# Editing a minibinder against an Actinomyces YbjN domain-containing protein

Target sequence: MSRERLARLLVSEGWRGQYNDDGDFQFRVEEDVVICVMLRGPQDEVLNVTGLMMEPIPKSLLDEARFAIDERHRGHLWPQCFWTDNEDAEQTFLIGAHLAVDWEAGVTDQQLELQIEDAVLYCVQAFNDFRDRLGLHS

Starting binder sequence: MEPRYLIIKFKDKKGKIRKHYIGLGYKNYGQIFNIYMWLAQFAPDEEFRKKAKEKAKKYKKKGQFKSVSEEELKELLKFLKMNGFKVEKIEEE

All structures here were computed, and every binding outcome was judged from those predictions rather than measured.

## 1. P3R and W38M

With P3R and W38M, the design was far less likely to bind than the starting template, by the model. Binder P3, in a loop, had made no lasting contact, whereas W38 in the first helix had packed against target H98 and hydrogen-bonded to it. Methionine lacks both the broad ring and its NH donor. That loss may have mattered, but no reliable pose emerged to show it.

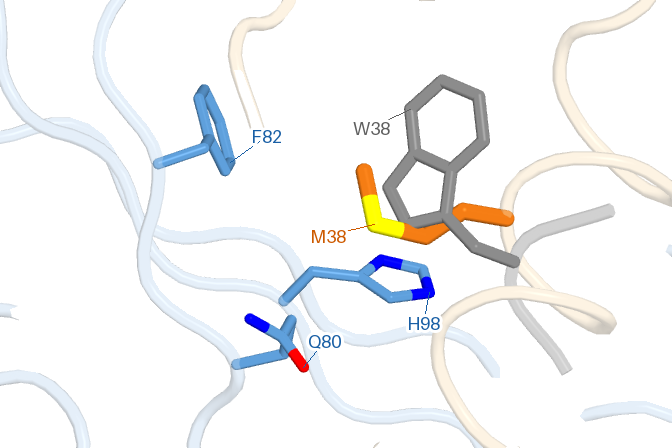
Binder edit W38M near target Q80, F82 and H98, with the old side chain gray, the new one orange and target residues blue. The close-ups each come from a single predicted structure, whose polar contacts are dashed; the text goes by what most predictions agree on, which may be fewer bonds.

## 2. Y26F and F42M

Y26F with F42M reduced predicted binding. Binder loop residue Y26 had lain against target R74 and hydrogen-bonded to it, and phenylalanine has no hydroxyl for such a bond. Binder F42, in the first helix, had only grazed target M38, R40 and N48. The model could not place this design with confidence, leaving either edit a possible cause.

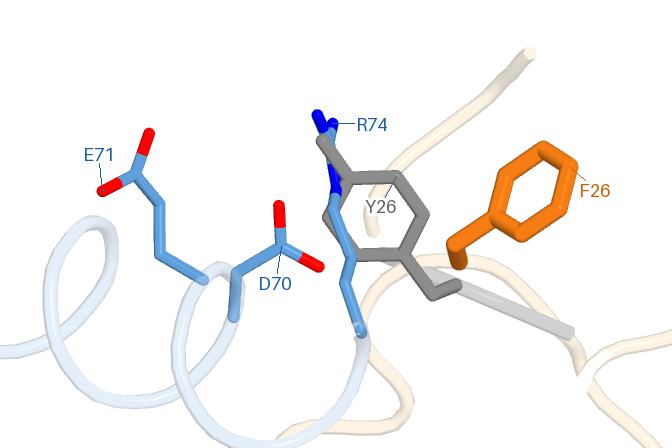
Binder edit Y26F near target D70, E71 and R74.

## 3. N34S and K53H

Predicted affinity decreased sharply with N34S and K53H. Binder N34, in the first helix, had hydrogen-bonded to target W78 and the backbone of L77. Binder K53, in the second helix, had formed salt bridges with target E45, D102 and E104. Serine is shorter than asparagine and histidine is mostly neutral, so both networks may have suffered, though the pose was too uncertain to tell.

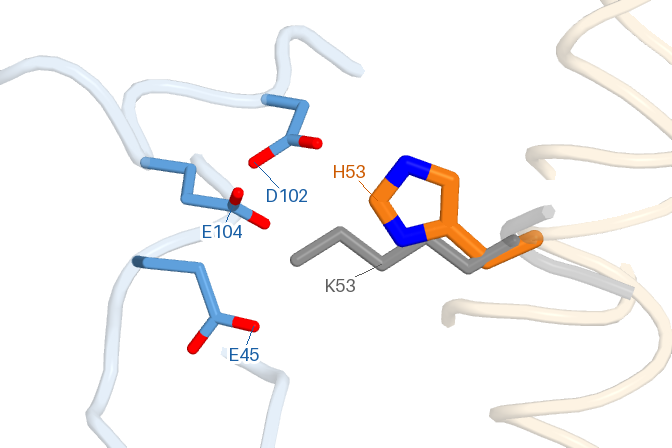
Binder edit K53H, laid onto the earlier design's pose, near target E45, D102 and E104.

## 4. P3R and G23P

The design carrying P3R and G23P was predicted to bind more tightly and became the template. In the binder's second strand, G23 had scarcely reached target D70 and H73. Proline packed against target I69 and W83, and its backbone hydrogen-bonded to H73. Its rigid, nonpolar ring plausibly suited this patch. Binder R3 made no steady contact, which suggested, without proving, that proline contributed more.

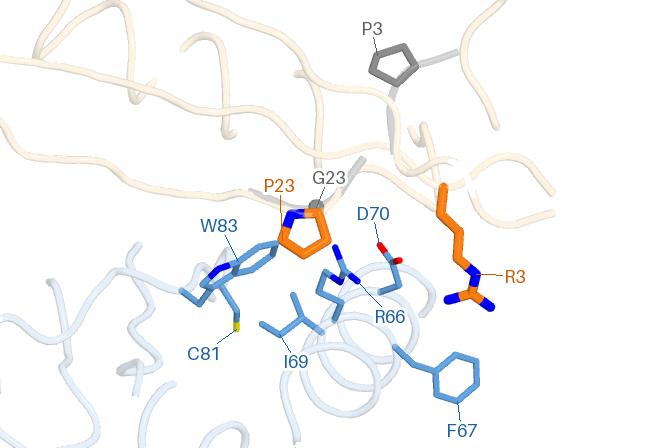
Binder edits G23P and P3R with target R66, F67, I69, D70, C81 and W83.

## 5. R18K and H20W

R18K and H20W, both in the second strand, improved predicted binding and were carried forward. Binder K18 formed a salt bridge with target E87, which arginine had only brushed. Binder W20 kept histidine's contact with target F82 and extended to H98, as a larger ring could on an aromatic surface. Either gain might have accounted for the result.

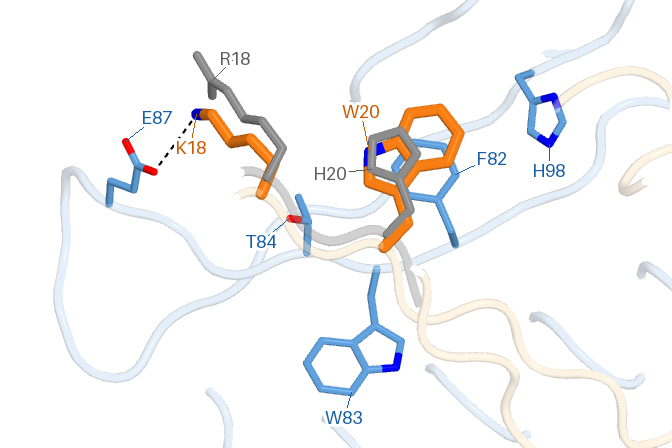
Binder edits H20W and R18K with target F82, W83, T84, E87 and H98.

## 6. K13R and F42Q

After K13R and F42Q, the design was predicted to bind much more weakly. In a binder loop, R13 still packed against target D22 and added a hydrogen bond to its backbone, but sat near the like charge of target R3. Binder F42 had rested on target M38 and R40, and glutamine lost that hold. The backbone bond from binder P23 to target H73 also disappeared. Lost packing and repulsion were both plausible costs.

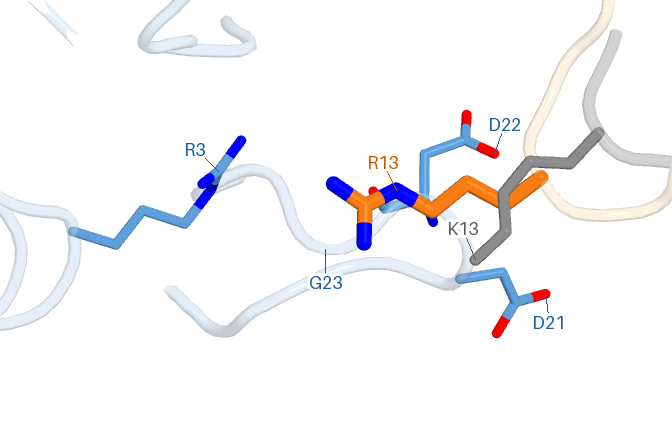
Binder edit K13R near target R3, D21, D22 and G23.

## 7. K19F and F42D

K19F with F42D made the design far inferior by the score. Binder K19, in the second strand, had hydrogen-bonded to target T84 through its backbone, which phenylalanine could in principle also do. F42D put a small, charged group where a binder ring had covered target M38 and R40. No dependable pose resulted, but the outcome fitted a preference for an aromatic residue at binder position 42.

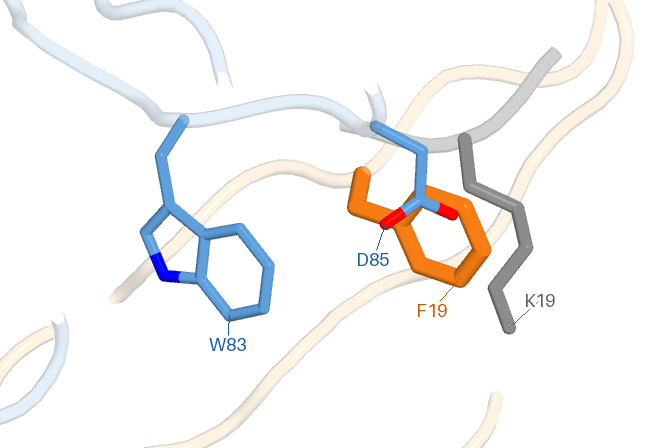
Binder edit K19F, laid onto the earlier design's pose, near target W83 and D85.

## 8. Y5I and Q41F

Predicted affinity increased with Y5I and Q41F, and both entered the template. In the binder's first strand, I5 kept tyrosine's contact with target R66 and added W83. In the first helix, Q41 had packed against target R40, V46 and N48. Phenylalanine gave up the hydrogen bond to N48 but spread onto target M38 and L39 and made a backbone hydrogen bond to R40. Broader nonpolar packing at either site probably outweighed the lost bond.

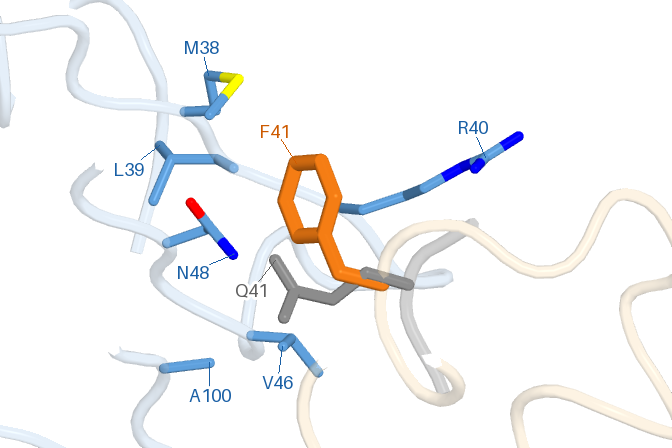
Binder edit Q41F with target M38, L39, R40, V46, N48 and A100.

## 9. Y21E and K53R

Y21E and K53R greatly reduced predicted binding. Binder E21 preserved the second strand's backbone pairing with target W83 and even gained a salt bridge to R66. Binder R53 still paired with target E45 and D102 but lost E104, and contacts at the binder's N-terminus fell away. Losing the tyrosine ring or lysine's fit among the acids may have hurt, though the contacts did not explain so large a drop.

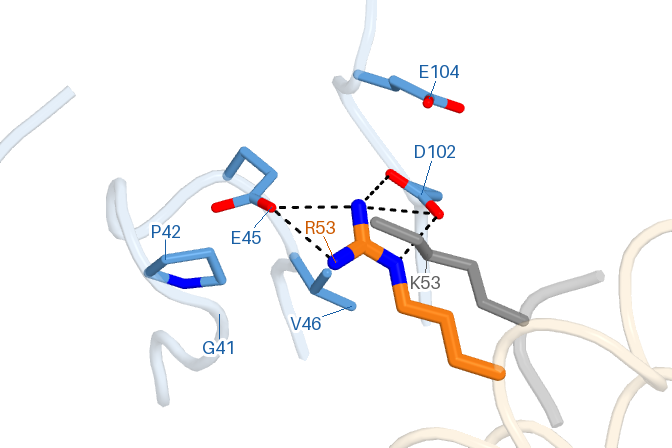
Binder edit K53R with target G41, P42, E45, V46, D102 and E104.

## 10. N34G and F41Y

With N34G and F41Y, the model rated the design less likely to bind. Glycine at binder position 34 lost the hydrogen bonds to target L77 and W78 and hardly reached Q80. Binder Y41 retained most of phenylalanine's contacts but no longer packed against target V46. The missing amide seemed a likely cost, consistent with the earlier N34S design, although neither replacement was tested alone.

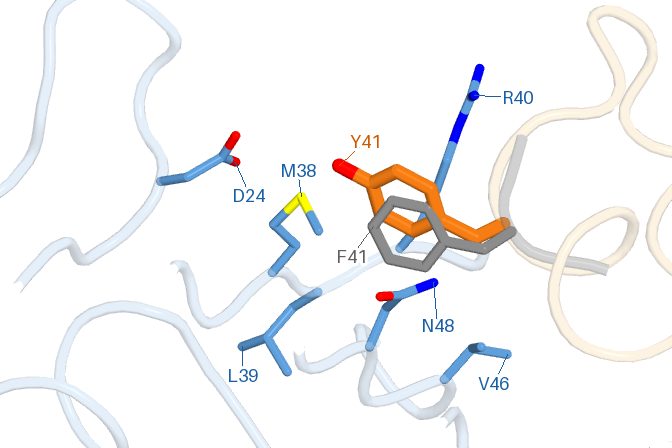
Binder edit F41Y with target D24, M38, L39, R40, V46 and N48.

## 11. Y21P and R49K

A steep decrease in predicted affinity followed Y21P and R49K. Binder Y21 had paired backbone to backbone with target W83 and packed against it. Proline has no backbone NH and fits strands poorly, so it may have broken that pairing. Binder R49, in the second helix, had lain against target R40. Without a trustworthy pose, the new contacts were unknown.

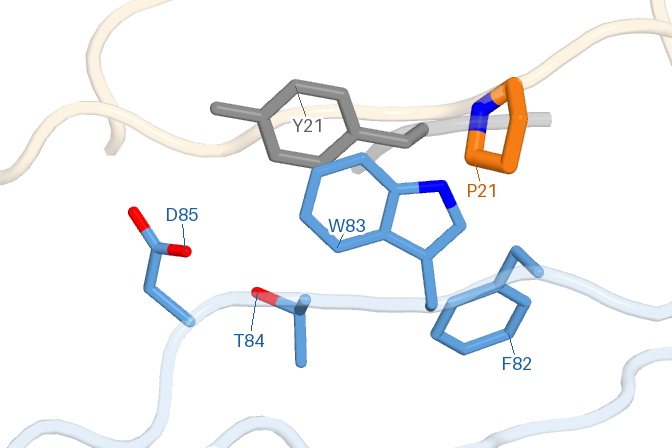
Binder edit Y21P near target F82, W83, T84 and D85.

## 12. K19N and I35Q

The design with K19N and I35Q was predicted to bind more weakly. Binder N19 kept the backbone hydrogen bond to target T84. In the first helix, Q35 hydrogen-bonded to target Q80, which isoleucine had only skimmed. However, backbone bonds from binder Q31 to target Q80 and from binder F41 to target R40 were lost. The new polar contact may have come at the expense of the helix's seating.

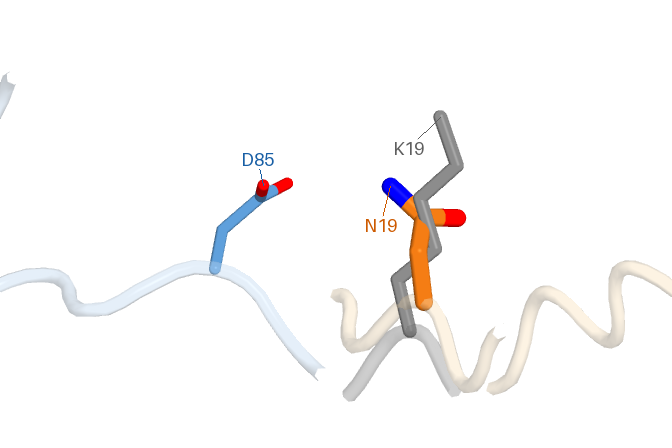
Binder edit K19N near target D85.

## 13. I35L and F42W

I35L and F42W, both in the first helix, were superior by the score and gave the next template. Binder L35 packed against target Q80 where isoleucine had made only glancing contact. Binder W42 settled on target M38, which phenylalanine had touched only lightly in the outgoing template. Binder E46 also reached target P42. Leucine's different branching and tryptophan's larger ring may each have filled space along the helix.

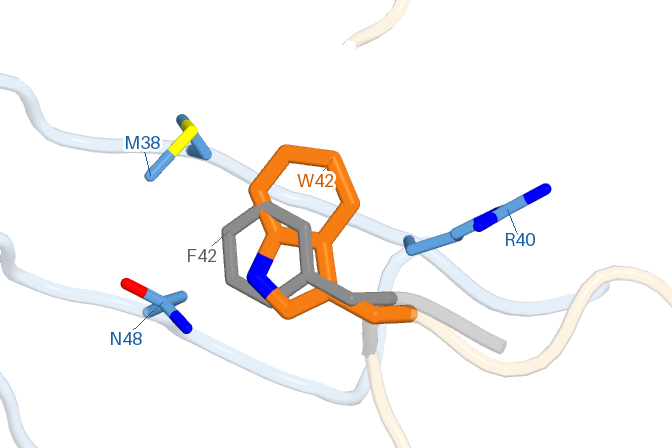
Binder edit F42W with target M38, R40 and N48.

## 14. R49K and K58E

Predicted binding was heavily reduced by R49K with K58E, both in the second helix. Binder R49 had packed against target R40 despite their like charges, as flat arginine groups can, and lysine lost that contact. Binder position 58 had no persistent contact before or after. Salt bridges from binder K13 to target D24 and from binder K14 to target D21 also vanished. The edited sites alone did not account for the size of the loss.

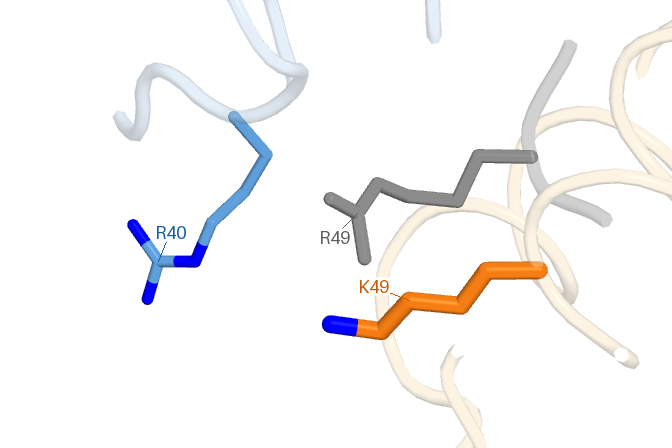
Binder edit R49K near target R40.

## 15. Y26R and L35I

Y26R and L35I decreased predicted affinity. In the template, binder Y26 had packed against target D70 and R74 and hydrogen-bonded to E71. Arginine kept only the R74 contact, now with like charges close together. Returning to isoleucine at binder position 35 loosened the packing on target Q80, and binder W42 left target M38. Both edits plausibly contributed.

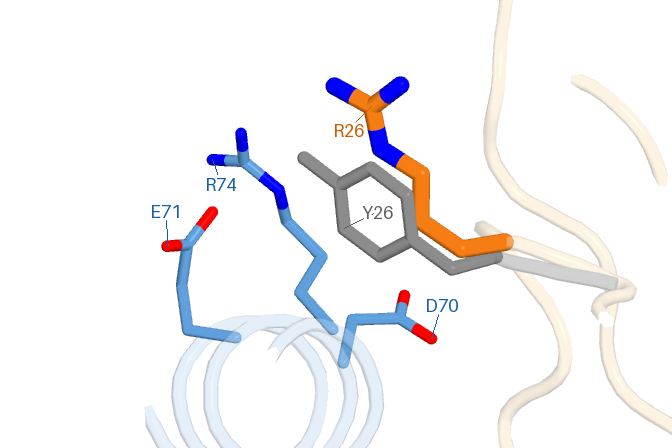
Binder edit Y26R near target D70, E71 and R74.

## 16. A40F and F65Y

A40F plus F65Y left the design much less likely to bind, by the model. In the binder's first helix, A40 had just reached target V46, while phenylalanine packed against R40, G41 and V46. In a binder loop, F65 had covered target R74, G75 and H76, but tyrosine lay against L77 instead. Binder K13 also lost its salt bridge to target D24. The added bulk may have shifted the binder away from a better fit.

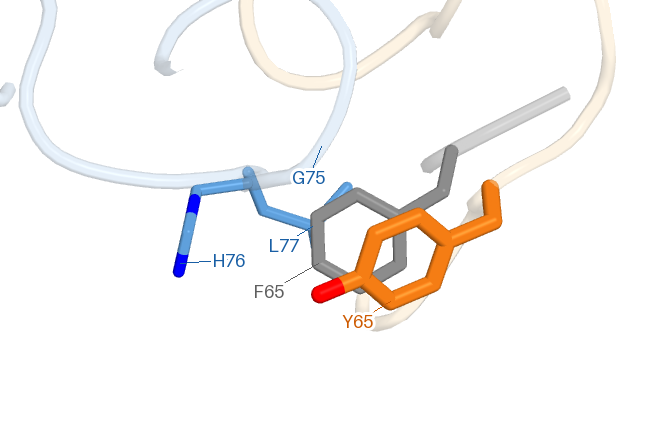
Binder edit F65Y, with the old binder laid onto the new pose, near target G75, H76 and L77.

## 17. Y26R and R49K

Together, Y26R and R49K were inferior by the score. Binder R26 sat near the positive charge of target R74 with none of tyrosine's packing or hydrogen bonding, and binder K49 made only faint contact with target R40. Binder F41 lost its backbone bond to R40, and binder W42 its contact with target M38. Each edit had accompanied earlier losses, which suggested that both original residues fitted better.

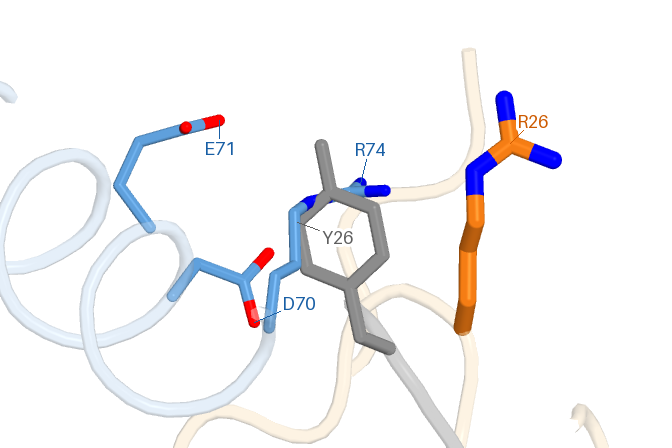
Binder edit Y26R beside target D70, E71 and R74.

## The best design and the target's preferences

Design 13 was the best overall, with a confidently modelled interface and far better predicted binding than the start. It carried P3R, Y5I, R18K, H20W, G23P, I35L, Q41F and F42W.

Final binder sequence: MERRILIIKFKDKKGKIKKWYIPLGYKNYGQIFNLYMWLAFWAPDEEFRKKAKEKAKKYKKKGQFKSVSEEELKELLKFLKMNGFKVEKIEEE

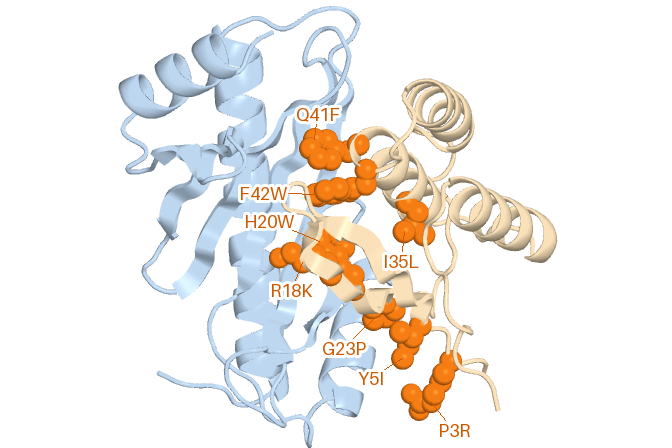
The final complex, with the target pale blue, the binder pale orange and side chains that differ from the start as orange spheres.

Because edits came in pairs, preferences at single positions remained inferences. The predictions favored a binder strand paired with target W83 and T84. It carried a large aromatic at position 20 over target F82 and H98, tyrosine at 21 and a compact proline at 23 against target I69 and W83. Isoleucine at binder position 5 also packed on W83.

Along the binder's first helix, the model favored leucine at 35 against target Q80, tryptophan at 38 against H98, and aromatic rings at 41 and 42 over the surface around target M38. The favored polar anchors were binder N34 at target L77 and W78, Y26 at target E71 and R74, and K53 among target E45, D102 and E104. Binder R49 against target R40 and F65 against target R74 to H76 were best left in place.

The predictions argued against proline or glutamate at binder position 21, arginine at 26, shorter residues at 34, polar residues at 42, and added bulk at 40 and 65 together. They favored close nonpolar packing that left the existing strand pairing and polar anchors intact.